The target is a UspA domain protein.

Target sequence: MYKRILIPTDGSDVAEAAIEQAVDLAAKYDAELHALYVVDTDAVAYGLGTEQVDRLKQGKFGEMTELREEAESATRFVHELAEEHGVDVVEHHAGGQPHQVIASHAEDNDIDLIVMGSHGRAGVRRALLGSVTERTLRSTHTPVLVVDYQDVE

Starting binder sequence: EEEIDEIYKVKIKKLGKKGFVEKLYIKIGDKKYYLFPLKEGNNKVYVISKSDDEEIEELVKVLYEILKEREEEEQ

Predicted complex (target, then binder):
Amino acid sequence: MYKRILIPTDGSDVAEAAIEQAVDLAAKYDAELHALYVVDTDAVAYGLGTEQVDRLKQGKFGEMTELREEAESATRFVHELAEEHGVDVVEHHAGGQPHQVIASHAEDNDIDLIVMGSHGRAGVRRALLGSVTERTLRSTHTPVLVVDYQDVE
Amino acid sequence: EEEIDEIYKVKIKKLGKKGFVEKLYIKIGDKKYYLFPLKEGNNKVYVISKSDDEEIEELVKVLYEILKEREEEEQ
């Protein structure tokens, strides 16, 4: 049975559809929902010192008010929806290359299922999978549920 | 029957049908997976896994029922 479900989020609107599916499944299985806010350190590391990058990788956003607020906003939706469905949430913050962070977190926490959107921030509509999702699949043995949000009409 | 994704060169081969859900065999790069396509209106929802054991089949069934119920509620 599925007991621990991982939902990585980057705060995008595309992630909301994936979060809804993750919460529905967690409620059905009476599973613990792991909400992981991932900071792509390659995307934000320009201009940062080594100590700040190390803190980001550990999920310690402290002084970076905008990142902290974005992380809190992204996970607030998960918490609100999970509460409506009686689902327990474990919150995680981490940084690095997203696919590596996600795969490592799934292994470290014995995750049974990863729920992802297909496109992430940069989305390529014609692809079956977004680049982060494809790389995550190749980096883990954990099954992945893909929610491919179609923004057409 | 093979379909190639232009960016990630995903090759898809139909293996059969499990109830109302198809089971596909896909290759992404040099790795092989099972893919169980579902739908929610115009949105694509699918499970991708290295295995097709009983836990995966149960997951696919549970997800199918969830999506079916949501469609009926939206009518």
């Amino acid at each position: 049975m599925y007991k621990r479900i991982l939902i990585p989020t980057d705060g995008s609107d595309v992630a909301e559809a994936a979060i809804e599916q993750a919460v529905d499944l967690a409620a059905k299985y009476d599973a613990e929902l792991h909400a992981l806010y991932v900071v792509d350190t390659d995307a934000v590391a320009y201009g940062l010192g080594t100590e700040q990058v190390d803190r980001l990788k550990q999920g310690k956003f402290g002084e970076m008010t905008e990142l902290r607020e974005e992380a809190e906003s992204a996970t607030r939706f998960v918490h609100e929806l999970a509460e409506e469905h009686g689902v327990d949430v474990v919150e995680h913050h981490a940084g690095g290359q997203p696919h590596q962070v996600i795969a490592s977190h799934a292994e470290d926490n014995d995750i049974d299922l990863i729920v992802m959107g297909s496109h992430g921030r940069a989305g390529v509509r014609r692809a079956l999978l977004g680049s982060v999702t494809e790389r995550t699949l190749r980096s883990t043995h954990t099954p992945v549920l893909v929610v491919d949000y179609q923004d057409v009409e | 029957e093979e379909e190639i994704d232009e960016i990630y060169k995903v090759k898809i081969k139909k293996l059969g049908k499990k109830g109302f859900v198809e089971k596909l065999y896909i290759k992404i790069g040099d790795k092989k997976y099972y893919l169980f396509p579902l739908k929610e209106g115009n949105n694509k929802v699918y499970v991708i896994s290295k295995s097709d054991d009983e836990e995966i089949e149960e997951l696919v069934k549970v997800l199918y029922e969830i999506l079916k119920e949501r469609e009926e509620e939206e009518q």

All structures and binding effects here are computed predictions, not measurements.

Q: In the first trial, is the binder's Y33F/K50R variant predicted to gain or lose affinity relative to the parent sequence, meaning the best design so far?

A: It gains predicted affinity and becomes the parent sequence. The binder's loop residue Lys50 only grazes the target's Thr140 and His141. Arg50 hydrogen-bonds to the target's backbone at Leu137, Arg138 and Thr140, and both bonds with and rests against His141. On strand 3, Phe33 still packs against target Leu137 but gives up tyrosine's hydrogen bond to its backbone. Arginine's broad, donor-rich tip plausibly explains the gain, though neither edit is tested alone.

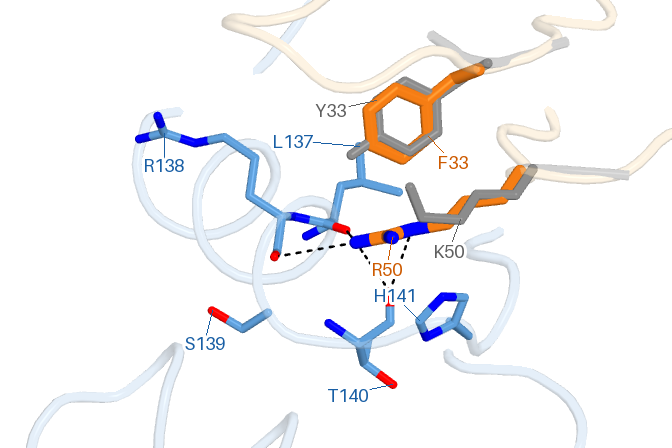
K50R and Y33F beside target residues Leu137 to His141, with old side chains gray, new ones orange and the target's residues blue. The close-ups each come from a single predicted structure, whose polar contacts are dashed; a bond that most other predictions lack is treated as absent in the text.

Q: What is your best estimate: does E2D/L59A/L63F/R70Y strengthen, weaken or preserve binding?

A: It weakens predicted binding greatly, leaving no reliable bound arrangement. In the parent's helix, Leu59 sits against the target's Tyr2, Leu25 and Leu113, Leu63 meets target Gln21, Leu25 and Leu145, and Arg70 forms a salt bridge with target Asp24. Alanine may leave a hollow, phenylalanine may crowd the site, and tyrosine lacks the positive charge. Binder Glu2 has no lasting contact to lose.

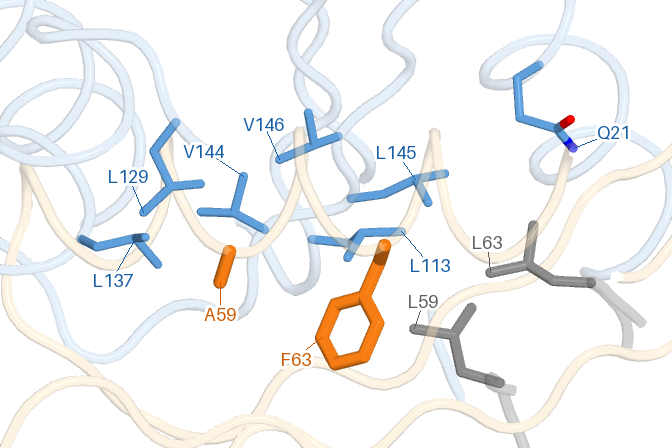
L63F and L59A, laid onto the parent's pose, near target Gln21, Leu113 and Leu145.

Q: How does modelled binding shift, if at all, with I48L/I56L/L59F/L67W?

A: It shifts far downward, and the binder's placement becomes uncertain. Ile48, on the parent's strand 4, packs against the target's Leu129 and Leu137 and pairs its backbone with Val144. In the binder's helix, Ile56 rests on target Pro143, Leu59 occupies its nonpolar patch, and Leu67 brushes target Gln21. Every replacement is hydrophobic, so shape and bulk are the likely trouble.

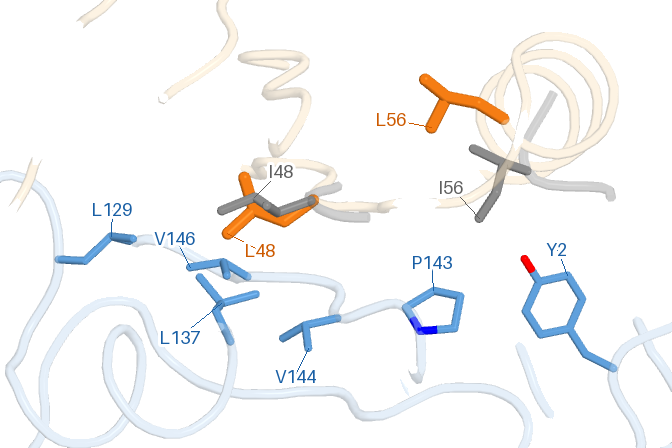
I48L and I56L near target Leu129, Leu137 and Pro143.

Q: Would N43E/I48R be preferred over the parent sequence for engaging the target?

A: No, the parent is predicted to bind far better, and the variant finds no convincing fit. Both edits lie on binder strand 4, where Asn43 leans on the target's Tyr149. Arginine at 48 would push a charge against the target's Leu129 and Leu137, which is probably costly, though Glu43 may contribute.

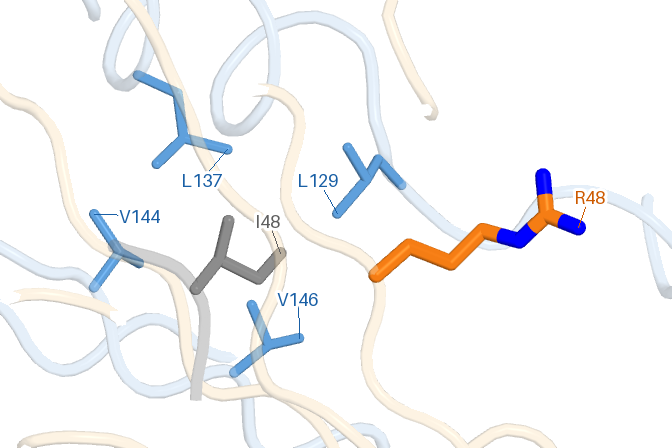
I48R, laid onto the parent's pose, near target Leu129 and Leu137.

Q: Would E1S/E2T/F20Y/E55K tighten or loosen the predicted grip on the target?

A: Tighten it, by this prediction, and the variant becomes the parent sequence. Helix residue Lys55 keeps the packing and backbone hydrogen bond that Glu55 makes with target Tyr2, and adds contact with the target's Met1 and a salt bridge to Asp112. At the binder's previously unengaged N-terminus, Ser1 brushes target Glu134 and Thr2 meets target Ser131. Binder position 20 stays out of contact. Removing negative charge near these acidic target residues may be the common benefit.

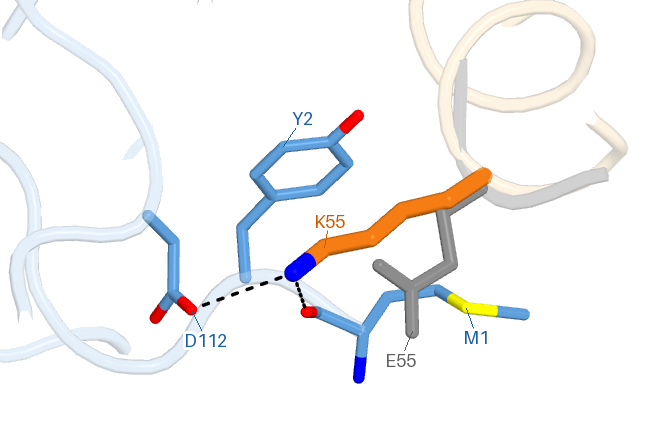
E55K beside target Met1, Tyr2 and Asp112.

Q: Is T2E/P37K/I48V/E58D expected to bind the target worse?

A: No, about equally in the prediction, so the parent sequence stays. Binder Glu2 trades contact with target Ser131 for a like charge near target Glu134. The smaller Val48 keeps the target's Leu137 and Val144 but loses Leu129. Meanwhile, helix residue Asp58 hydrogen-bonds to target Tyr29, which Glu58 barely reaches, and binder position 37 remains uninvolved. The unedited Ile4 picks up target Leu128, and Lys44 gains a salt bridge to target Asp148. Gains and losses may cancel.

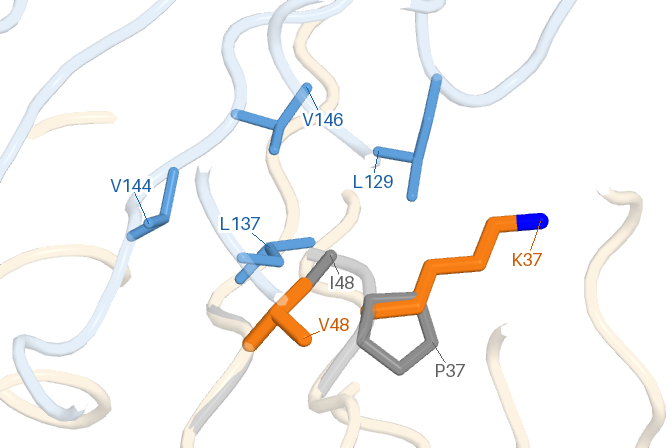
I48V and P37K, shown with target Leu129, Leu137 and Val144.

Q: Does F33L/K44E gain or lose predicted affinity relative to the parent sequence?

A: It loses a great deal, with no dependable complex predicted. The parent's Lys44, on strand 4, pairs its backbone with target Asp148, so glutamate there would set two negative charges side by side. Leucine at binder position 33 may also cover target Leu137 less well than an aromatic ring does.

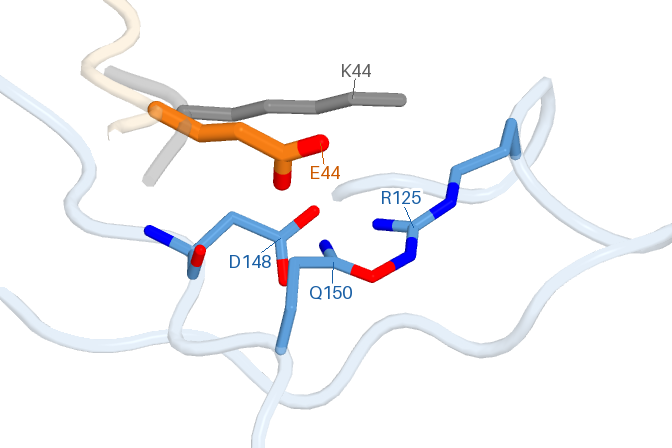
K44E, laid onto the parent's pose, near target Arg125, Asp148 and Gln150.

Q: By your estimate, does Y46I/R70Y strengthen, weaken or preserve binding?

A: It weakens binding sharply, by this estimate, and no clear binding mode emerges. The parent's Tyr46, on strand 4, lies against the target's Leu128 and Val146 and pairs its backbone with Val146. Isoleucine offers less surface there. Replacing binder Arg70 again forfeits the salt bridge to target Asp24 and perhaps the hydrogen bond to target Gln21. Either edit could be responsible.

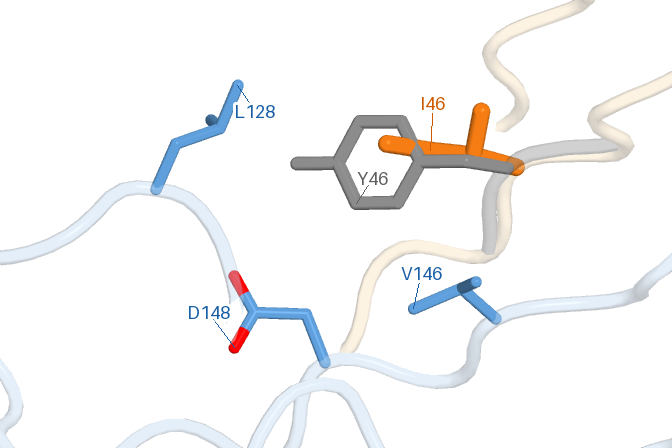
Y46I beside target Leu128, Val146 and Asp148.

Q: Which way, if any, does predicted binding shift with K31T/F33K/K55N/L59Q?

A: It shifts steeply downward, and the model cannot settle the binder on the target. On the parent's strand 3, Lys31 lies along target Arg138 and Phe33 covers target Leu137. The edits shorten the former and charge the latter. In the helix, Asn55 cannot form a salt bridge with target Asp112, and Gln59 brings a polar group to the target's Leu25 and Leu113. The damage may well be cumulative.

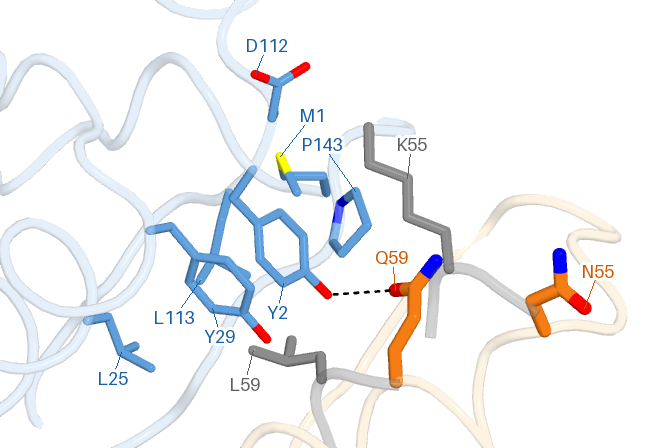
L59Q and K55N near target Tyr2, Leu25, Asp112 and Leu113.

Q: Would K31R/Y46R/V47I/V62I be favored over the parent sequence?

A: No, the parent is predicted to bind much better, and the variant's position is unresolved. Three edits are conservative: they replace the binder's Lys31 against target Arg138, Val47 grazing target Val144 and Leu145, and Val62 against target Lys28 and Tyr29. Y46R swaps a ring for a charge beside the target's nonpolar Leu128 and Val146, making it a plausible but unproven cause.

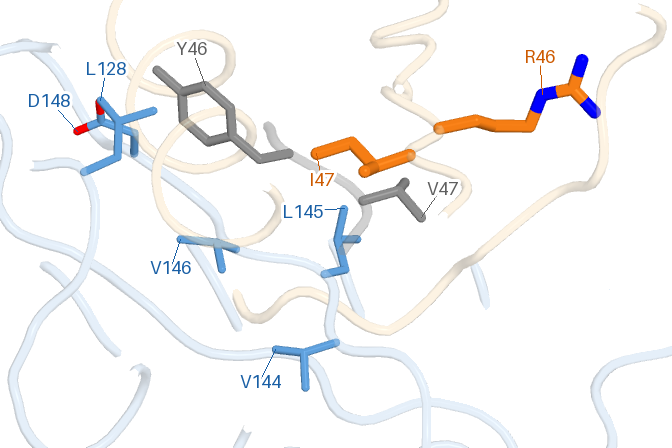
Y46R and V47I, laid onto the parent's pose, near target Leu128 and Val144 to Val146.

Q: Would I4P/Y46F/L59A/L63I tighten or loosen the modelled grip?

A: Loosen it severely, with no trustworthy docking predicted. The binder's Ile4 has no stable target contact in the parent, and Y46F removes only a hydroxyl. Shrinking binder Leu59 and reshaping Leu63, which both meet target Leu25, probably matters more by disturbing the helix's hydrophobic face.

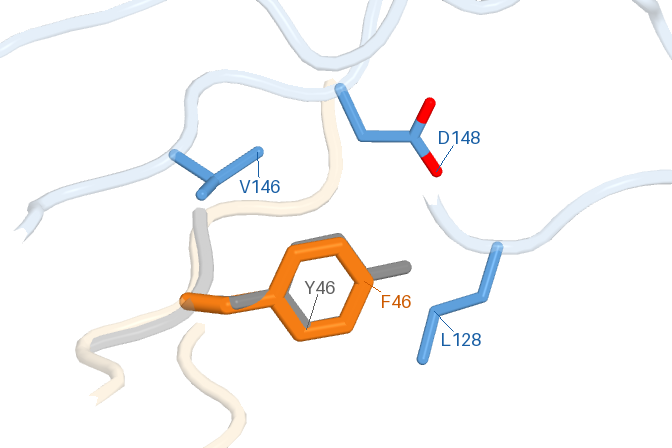
Y46F beside target Leu128, Val146 and Asp148.

Q: Is I28L/F33L/Y46T/K55R predicted to bind the target worse?

A: Yes, worse in the prediction, although it still docks. On binder strand 2, Leu28 keeps the target's Glu134 and Arg138 but loses Leu129. Binder Leu33 only skims target Leu137, and Thr46 keeps its backbone pairing with target Val146 but none of tyrosine's packing. Arg55 retains the target's Tyr2 and Asp112 while losing Met1. Thinner packing seems to outweigh a new salt bridge from binder Lys44 to target Asp148.

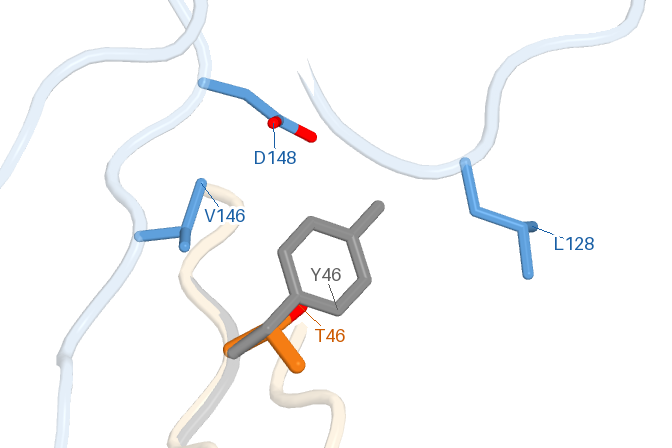
Y46T beside target Leu128, Val146 and Asp148.

Q: Does I48R/S49Q/R50Q/K55M lose or gain predicted affinity against the parent sequence?

A: It loses heavily, and no credible bound structure is predicted. Binder position 48 again brings a charge to the target's leucines, while Gln49 enlarges a small residue resting on target Pro143. Gln50 is unlikely to reproduce arginine's hydrogen bonds to the target's Leu137 to His141 stretch, and Met55 has no charge for target Asp112. The shares of blame cannot be separated.

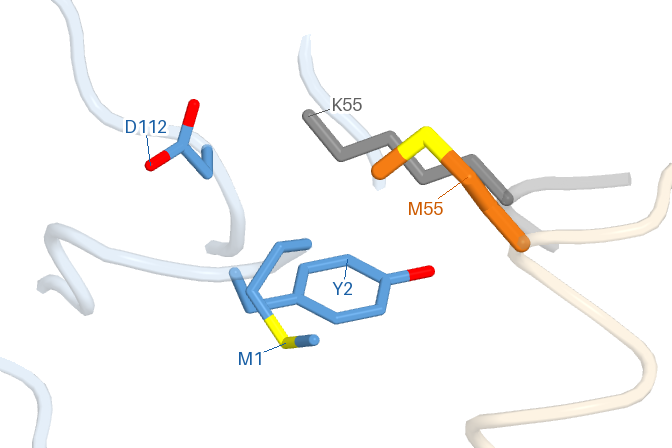
K55M beside target Met1, Tyr2 and Asp112.

Q: What is your estimate for K23E/L38I/K44I/E73A: stronger, weaker or preserved binding?

A: Stronger, by this estimate, and the variant becomes the parent sequence. Binder Ile44 keeps the backbone pairing with target Asp148 and now packs against it too, perhaps helped by isoleucine's preference for strands. Binder positions 23, 38 and 73 make no steady target contact before or after. The unedited Glu22, on strand 2, gains a salt bridge to target Arg125, possibly because neighboring Lys23 is gone. No single edit can claim the gain.

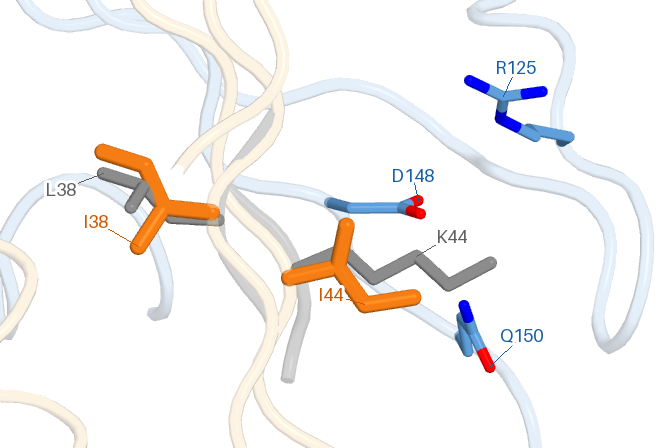
K44I and L38I, shown with target Arg125, Asp148 and Gln150.

Q: How, if at all, does computed binding shift with E22Y/K55E?

A: It shifts strongly downward, leaving the binder without a well-defined placement. The edits remove the charges that pair binder Glu22 with target Arg125 and binder Lys55 with target Asp112. Glu55 may repel that aspartate, yet the starting design docks with Glu55 present, so repulsion is unlikely to be the whole explanation.

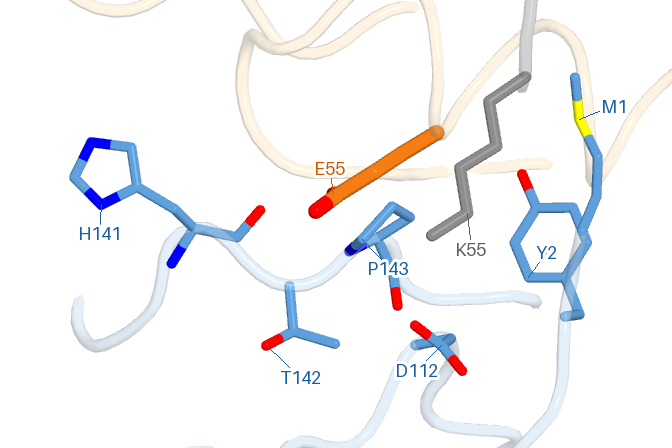
K55E, laid onto the parent's pose, near target Met1, Tyr2 and Asp112.

Q: Would Y46F/R50A/L59M/R70H be preferred over the parent sequence for engaging the target?

A: No, the parent is predicted to bind far better, and the variant has no reliable bound form. Binder Ala50 has no side chain able to hydrogen-bond to the target, and His70 is shorter than arginine and mostly uncharged, a poor partner for target Asp24. These losses probably exceed the milder changes to binder Tyr46, now against the target's Val146 and Asp148, and to Leu59 in the hydrophobic patch.

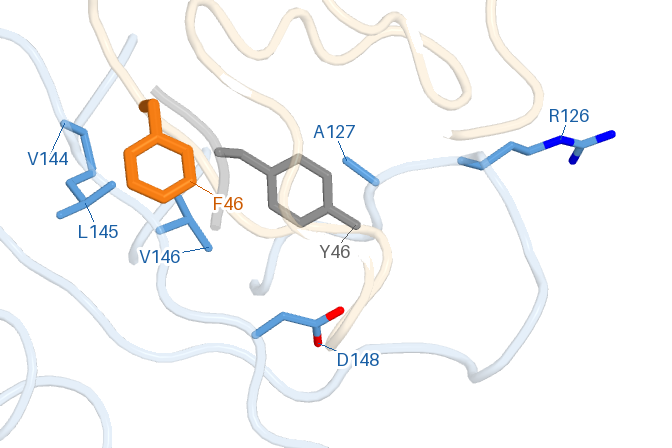
Y46F, laid onto the parent's pose, near target Val146 and Asp148.

Q: Would V45R/K55F tighten or loosen the predicted grip?

A: Loosen it drastically, with the modelled complex left in doubt. The parent's Val45, on strand 4, nestles against the target's Leu145 and Val147, a nonpolar spot likely to resist a long, charged arginine. Binder Phe55 also gives up the salt bridge to target Asp112.

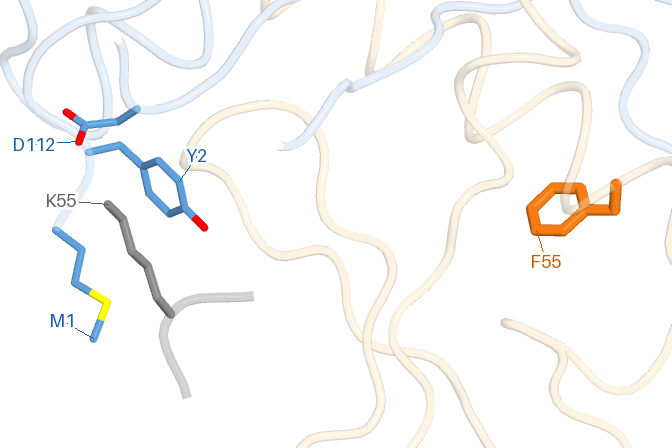
K55F, laid onto the parent's pose, beside target Met1, Tyr2 and Asp112.

The best design overall carries Y33F/K50R, E1S/E2T/F20Y/E55K and K23E/L38I/K44I/E73A. It is predicted to bind far better than the starting design, with a confidently modelled interface.

Final binder sequence: STEIDEIYKVKIKKLGKKGYVEELYIKIGDKKFYLFPIKEGNNIVYVISRSDDEKIEELVKVLYEILKEREEAEQ

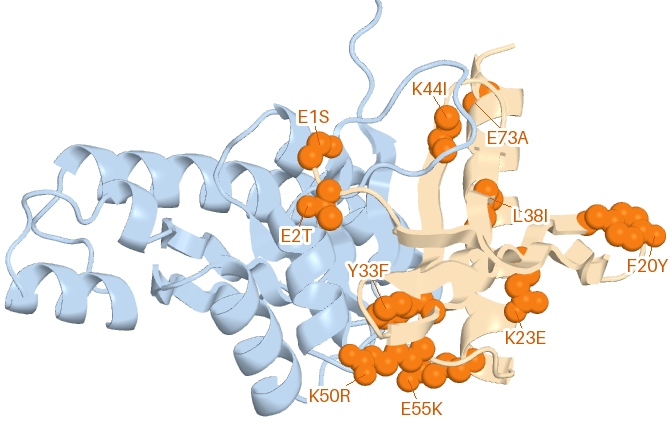
The whole final complex, with the target pale blue, the binder pale orange and side chains that differ from the start as orange spheres.

The predictions favor a binder strand whose positions 44, 46 and 48 pair backbones with the target's Asp148, Val146 and Val144. Its preferred side chains are Ile44, Val45, Tyr46 and Ile48, with valine apparently tolerated at 48. Nearby, the binder's Phe33 covers target Leu137. The helix supplies a second hydrophobic surface, with Ile56 on target Pro143 and Leu59, Val62, Leu63 and Ile66 over the target patch around Leu25 and Tyr29.

Around this core, the predictions favor the binder's Arg50 for hydrogen bonds to the target's Leu137 to His141 stretch, Lys55 for target Asp112, Arg70 for target Gln21 and Asp24, and Glu22 for target Arg125. They disfavor charges at binder positions 45, 46 and 48, smaller side chains at 33 and 46, replacing Leu59 or Leu63, and acids facing the target's Asp112, Glu134 or Asp148. Because every trial combines edits, these preferences for individual positions remain inferences.